The target was a serine hydrolase from Janibacter.

Target sequence: MARRLLAAGVGVLVALTTACTGSPARSDGATSPRTSSSTSTASTTAPTGRPATALARSLGRVIGAHPEAEIAVAWSPVGTKGAVRVVGDAQPLVAWSTIKVPLALAVVRAGHGQQMGPDIDRALTASDNEAAGRLWADLGGGHRAATAVEVQLERGRDRRTGVPPRVTVPGYSPFGQSTWRLTDQTRFTAALPCLAGSTSITQAMGRVADGQRWGLGGIDGARYKGGWGPTPGGYVVRQLGIVTGAKGATAVTLQVRAGNHQEGIAVADELVEALRSHRGDLPTGHCP

Starting binder sequence: MVNYTKEEKKEKGKAQFKKQLKGVFEYYKENGDTEESREIFEMALKLVITNAKEQLKTGEPSQ

A model of the two together, with the target as the first chain:
Amino acid sequence: MARRLLAAGVGVLVALTTACTGSPARSDGATSPRTSSSTSTASTTAPTGRPATALARSLGRVIGAHPEAEIAVAWSPVGTKGAVRVVGDAQPLVAWSTIKVPLALAVVRAGHGQQMGPDIDRALTASDNEAAGRLWADLGGGHRAATAVEVQLERGRDRRTGVPPRVTVPGYSPFGQSTWRLTDQTRFTAALPCLAGSTSITQAMGRVADGQRWGLGGIDGARYKGGWGPTPGGYVVRQLGIVTGAKGATAVTLQVRAGNHQEGIAVADELVEALRSHRGDLPTGHCP
Amino acid sequence: MVNYTKEEKKEKGKAQFKKQLKGVFEYYKENGDTEESREIFEMALKLVITNAKEQLKTGEPSQ
């Protein structure tokens, strides 16, 4: 009997809740020794001791205004070599539908991009879960599909993200429950337009449906993908995307765990307004 | 670009809720009544209920 598959799913559920809470690696006090009564534990100072940019300070103010939320923003110049910058508390969180990007890329790389084109479009522009399920099945499901998605993550400089081959949270798809660290997601997003097969993927990311254009959708010309869903004690919203400037492009990612969906979206909109207002501080890059 | 109507999104949300509930109860049925299975059942059920409540407010099922 296949009872052990469900037991493995149970174990991952427990690990997920632990991973969401047990990431003390944030150096909240180490880079800001002020001992102020403020609960601002996120460092806006880069590891090298450089003064924070206006963008980093502006993002820090958004984060400080929402002490009840867990907030992080990251970015890197488009390309395969840039450093990732982070503001906020980047606890490992569930990917939700942001995973549909490497999922769709895996289908294109399997040579099924034309055949599965309509479902790729539904999955990326409308975040259609049934379409994403068909993409997963096209890859063979289970370990085969999980491996195929992980190969795309590795092509995008992400060697740490595991995609569950089977259900880990009852009632939810396996792939959407991947834990995707913000910094790995940023590396993947920065590399994405440089990866073979990505053109149709990034084009679909520029055609996000009405009602899903929060956050990065507030930046003209952004190409992005959101994910959102409930978590124990709150609600997560996430986005990954590419913002184009005159001299190149920047990968931007964000994650918010708030009390509910609307609060998460409102915080994401504030973060993106800070990004818009200070986009001159974003490093830009090109594909090699 | 795919833009589902408000009515189509409501139908997709109902289907999601039913599928999620079915999955949670099937999990419990298959794993029996243990301390671990009760904890996971309760957690998963709370997530499904939270998702449904949020969808009623926003018109958008979780993604």

All structures and binding effects described here were predicted by computation, and none were measured.

The first round made the substitution N51Q in the binder's second helix, and the design ranked higher than the start. N51 had rested against target P230. Glutamine, one methylene longer, kept that contact and also reached target Y172, lying against it and forming a hydrogen bond. Elsewhere, binder Q20 gained a hydrogen bond to the backbone of target G171, binder V48 and E60 met target Y172 and G211 respectively, and binder Q63 lost a hydrogen bond to target K100. The extra reach probably helped secure the loop carrying Y172. This design became the current lead.

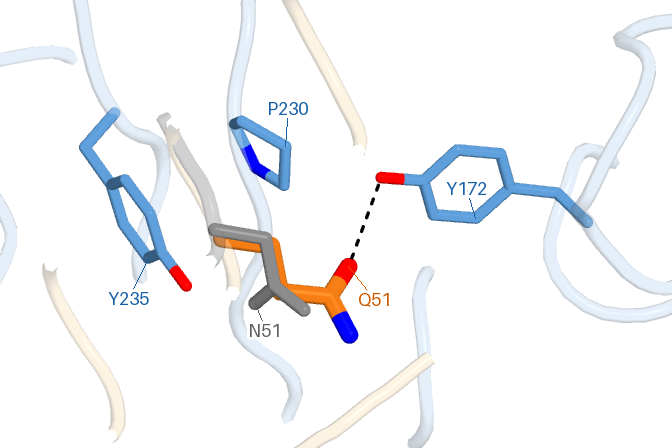
N51Q is shown with target Y172, P230 and Y235, with the old side chain in gray, the new one in orange and target residues in blue. Only one of the repeated predictions is pictured each time, with dashes for its possible hydrogen bonds; the text counts only contacts that most of the models share.

Next came E60S, in the binder's C-terminal loop, which left predicted binding about the same. E60 had contacted target G211 and hydrogen-bonded to target Q212, whereas the short serine only grazed target G211 and H261. The glutamate's contacts therefore seemed to contribute little. The substitution was not kept.

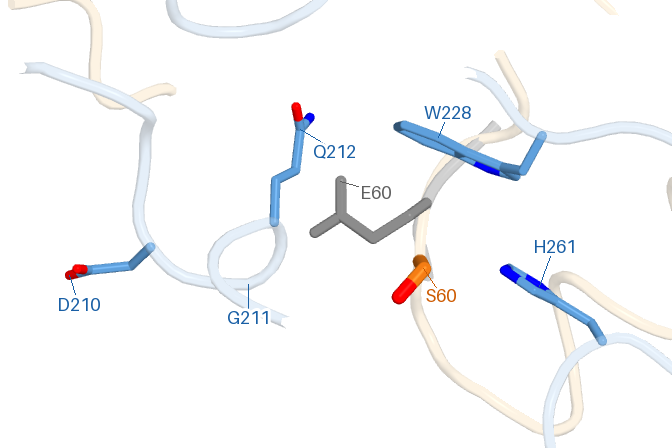
E60S is shown near target G211, Q212, W228 and H261.

With I40P, in the second helix, predicted binding was much weaker. I40 had made a hydrophobic contact with target P170, and proline found no lasting partner. Binder Q20 also lost its hydrogen bond to target G171, V48 lost contact with target Y172, and Q51 moved its hydrogen bond from Y172 to target Y235. Proline lacks the backbone NH that a helix relies on, so it may have distorted the helix as well as removing a contact. I40 stayed.

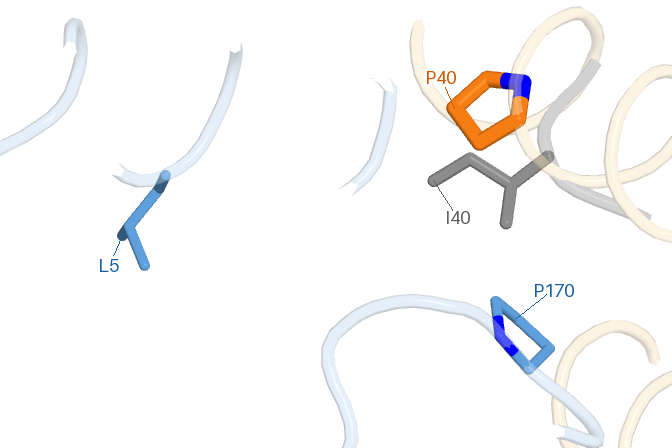
I40P is shown with target L5 and P170.

The fourth round tried E60Q, which ranked about level with the current lead. Glutamine stayed against target G211 and hydrogen-bonded to its backbone instead of to target Q212. A negative charge appeared unnecessary here, but removing it brought no advantage, and E60 remained.

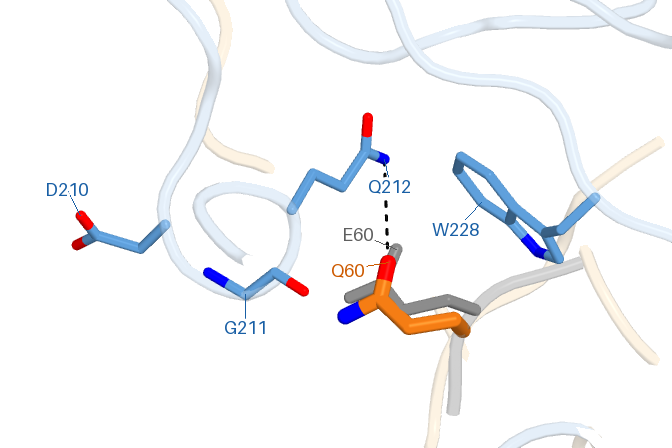
E60Q is shown beside target D210, G211, Q212 and W228.

M1N and E36S were made together, and predicted binding was essentially unchanged. At the binder's N-terminus, M1 had lain along target R207, V208 and A209, contacts that asparagine did not maintain. Position 36, in the second helix, had no consistent target contact with either side chain. The binder also shifted on the target, which made the value of the methionine's contacts hard to judge. Neither substitution was carried forward.

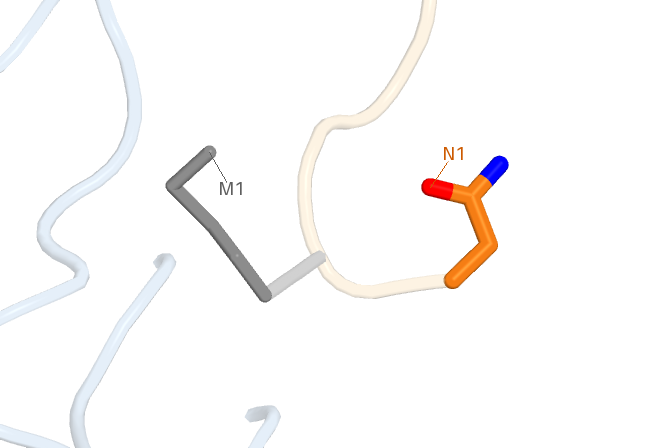
M1N is shown with the old binder laid onto the new pose and no target residue near enough to draw.

Q63I, at the binder's C-terminus, also made little difference to the ranking. Q63 had hydrogen-bonded to target S97 through its main chain, while I63 paired its main chain with that of target N129. Such bonds need no polar side chain, and one attachment may simply have compensated for the other. The current lead was retained.

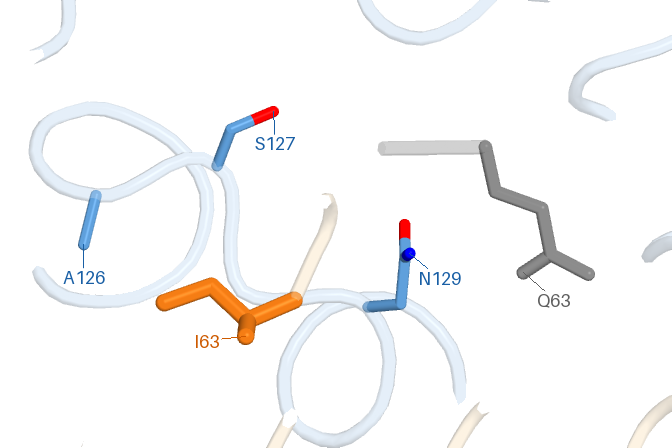
Q63I is shown near target A126, S127 and N129, with the old binder laid onto the new pose.

E54Y, in the second helix, was predicted to diminish binding. E54 had fitted against target Y235, N260 and H261 and hydrogen-bonded to the H261 backbone. Tyrosine still touched H261, but instead bonded to and leaned on target W228, and binder T58 lost its contact with H261. The bulky ring's new interactions apparently did not make up for those of the glutamate, and it was set aside.

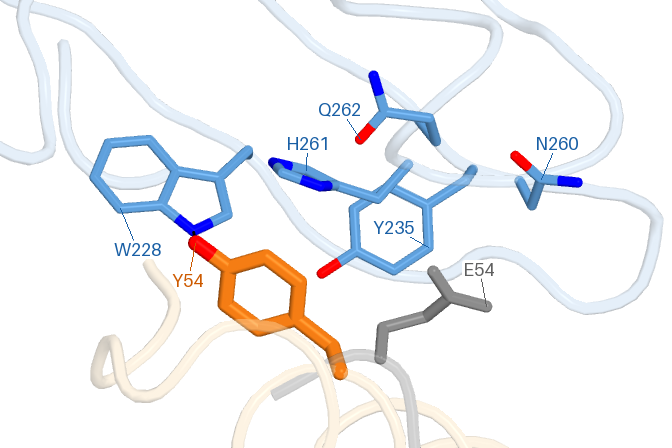
E54Y is shown among target W228, Y235, N260, H261 and Q262.

The eighth round introduced E39L in the same helix, with no appreciable effect on predicted binding. Neither residue held a stable contact with the target, although binder M43 gained one with target V169. Added hydrophobicity seemed to offer little where the side chain had nothing to settle against, so E39 stayed.

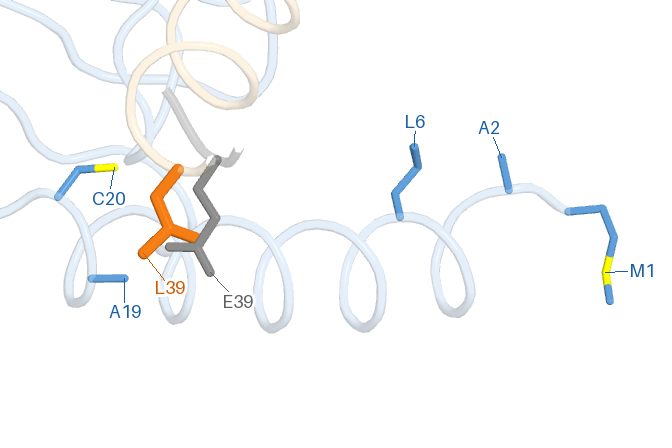
E39L is shown with target M1, A2, L6, A19 and C20.

P61R, in the C-terminal loop, ranked lower. Proline had only brushed target W228, while arginine formed a salt bridge with target E130, so the contacts alone did not explain the result. One possibility is that proline's rigid ring held the loop in a useful shape, which a new charge pair could not replace. P61 was retained.

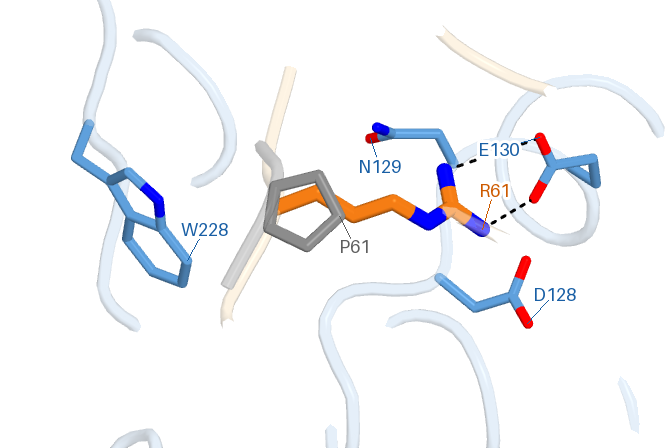
P61R is shown near target D128, N129, E130 and W228.

The tenth round combined S62F and Q63N, and the pair was predicted to boost binding. S62 had hydrogen-bonded to the backbone of target W228. F62 bonded to W228 through its own main chain and also lay against target S127 and D128. N63 preserved the main-chain bonds to target S97 and added contact with target W96, a hydrogen bond to target N129, and bonds from both main chain and side chain to the W228 backbone. Binder Q16 also bonded to N129.

A larger surface at 62 and a shorter amide at 63 plausibly seated the tail more snugly, though neither could be credited alone. Both joined N51Q in the current lead.

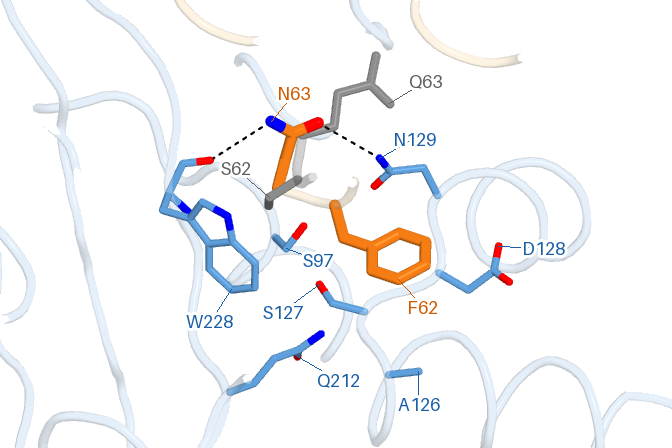
S62F and Q63N are shown with target S97, S127, D128, N129 and W228.

When E54K and F62L were made together, the design ranked far lower than the current lead. Lysine touched target W228 and H261 but lacked the glutamate's contact with target Y235 and its bond to the H261 backbone. Leucine gave up target S127 and D128, and its main chain bonded to target N129 instead of W228. Binder Q51 switched its hydrogen bond from target Y172 to Y235, and binder N63 lost its side-chain bond to W228. The damage could not be apportioned between the two substitutions, and both were dropped.

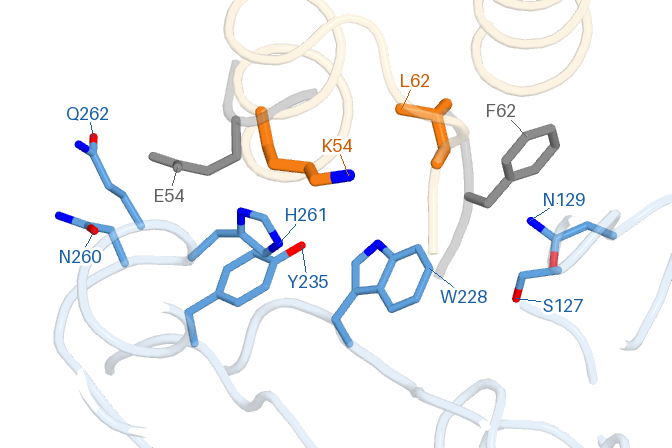
E54K and F62L are shown with target S127, N129, W228, Y235 and H261.

E30Y, in the first helix, left the ranking about where it was. E30 had made no sustained contact, and tyrosine reached target R3. That contact, away from the main site, seemed to add little, and the substitution was not adopted.

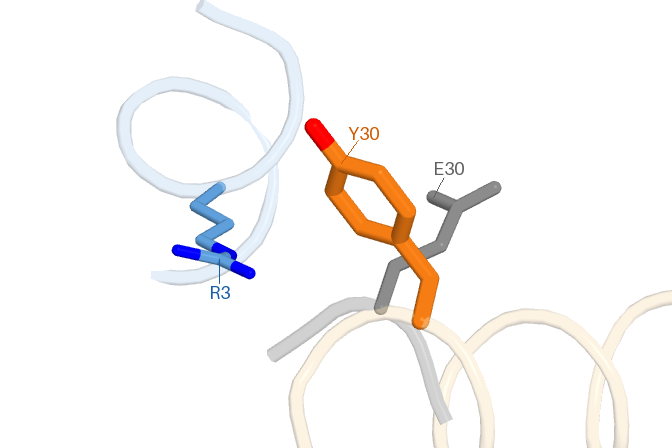
E30Y is shown next to target R3.

After K12N, also in the first helix, predicted binding was much the same. The shorter, neutral asparagine lost the lysine's salt bridge to target D128 and made no regular contact of its own. Salt bridges often give little net benefit because both charges are also well solvated by water, which may have been the case here. The current lead kept K12.

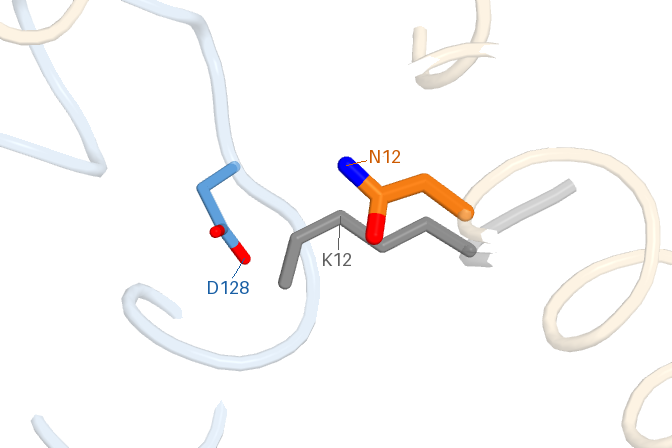
K12N is shown with target D128.

Y4I, in the N-terminal loop, made predicted binding weaker. Y4 had rested on target A126 and D128 and hydrogen-bonded to D128, and isoleucine kept none of this. Nearby, binder V2 lost its main-chain bond to target T125 and its contact with A126, and binder M1 came away from target V208. Tyrosine's ring and hydroxyl probably anchored this stretch of the binder, and Y4 was kept.

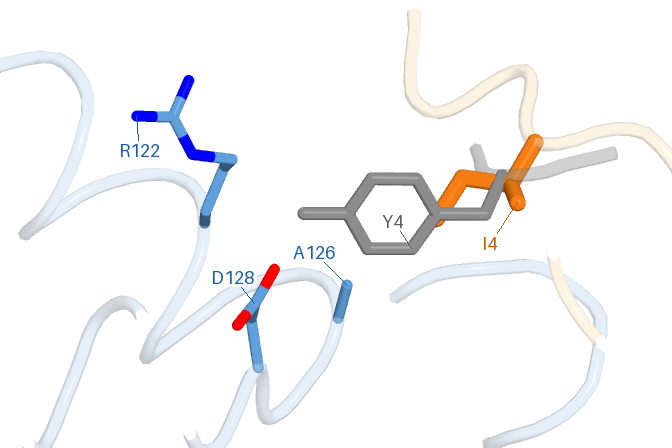
Y4I is shown beside target R122, A126 and D128.

The fifteenth round tested E54L, which ranked lower. Leucine still contacted target Y235 and H261, but its hydrocarbon side chain could not bond to the H261 backbone. Binder Q51 also stopped lying against target Y172, and binder N63 traded packing against target W96 for W228. Tyrosine, lysine and leucine had all lost the H261 bond, suggesting that this position needed a well-placed hydrogen-bond acceptor as well as packing. E54 stayed.

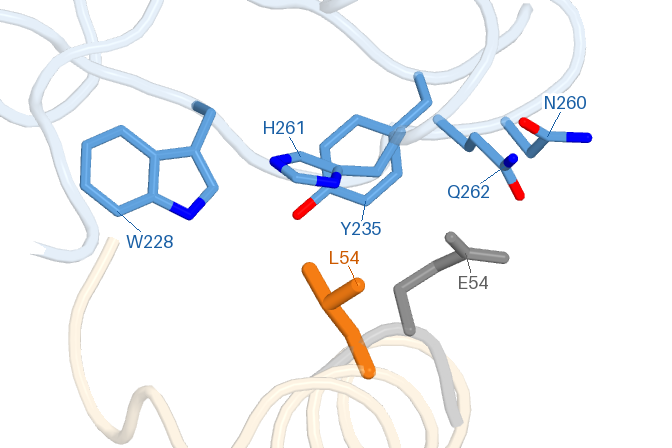
E54L is shown among target W228, Y235, N260, H261 and Q262.

E60Q was then tried again, now alongside F62 and N63, and predicted binding hardly moved. This time glutamine preserved the hydrogen bond to target Q212 and lost the contact with target G211. The position again appeared tolerant, and the current lead was unchanged.

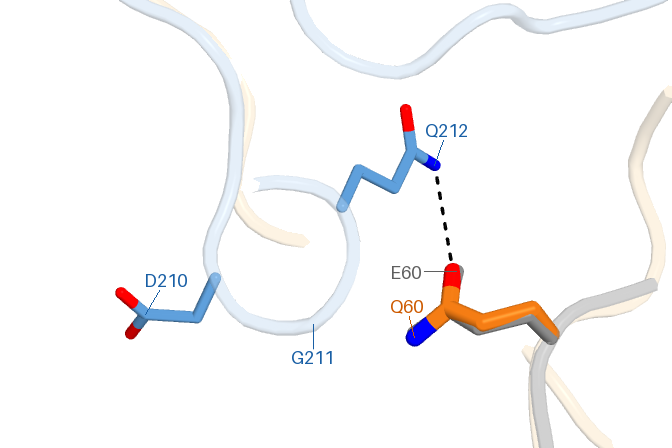
E60Q is shown near target D210, G211 and Q212.

Y27L, in the first helix, was predicted to diminish binding greatly. Both residues touched target P170, so the direct contact did not explain the drop. The losses lay elsewhere: binder I40 left P170, and binder L47 and V48 no longer nestled against target Y172, while Q51 gained a hydrogen bond to target Y235. The large aromatic side chain may have supported the arrangement of the two helices around this target loop. Y27 was retained.

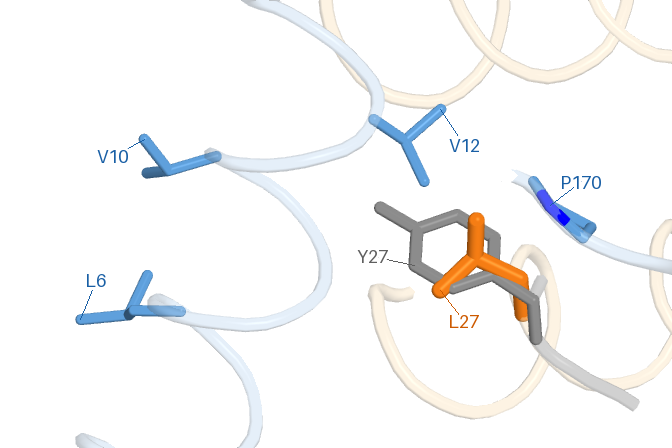
Y27L is shown with target L6, V10, V12 and P170.

The best design overall came from the tenth round and carried N51Q, S62F and Q63N. It ranked far higher than the start, and its interface was predicted with confidence.

Final binder sequence: MVNYTKEEKKEKGKAQFKKQLKGVFEYYKENGDTEESREIFEMALKLVITQAKEQLKTGEPFN

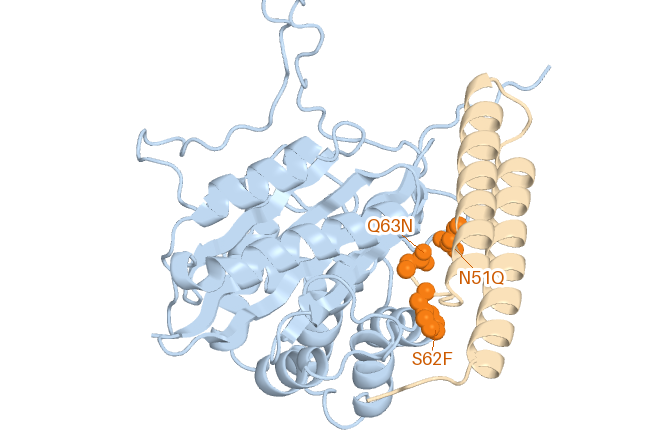
The whole final complex is shown with the target in pale blue, the binder in pale orange and the side chains that differ from the start as orange spheres.

Against this target, the predictions favored a binder whose two helices gripped the target's P170 to Y172 loop and the neighboring P230. That meant an aromatic residue at binder position 27, a hydrophobic, helix-compatible one at 40, and a glutamine at 51 long enough to bond to target Y172. Binder L47 and V48 shared this patch, though they were never varied. All three large drops in ranking came with lost contacts to Y172. Further along the helix, the predictions preferred glutamate at 54, bonded to the backbone of target H261.

At the binder's ends, they favored tyrosine at 4 against target A126 and D128, proline at 61, and phenylalanine at 62 paired with asparagine at 63, which together covered target S127 and D128 and hydrogen-bonded to target S97, N129 and W228. Binder positions 1, 12, 30, 36, 39 and 60 tolerated the substitutions tried without benefiting. The changes to avoid, by these predictions, were proline at 40, smaller aliphatic residues in place of Y4 or Y27, arginine at 61, and side chains at 54 that gave up the bond to H261.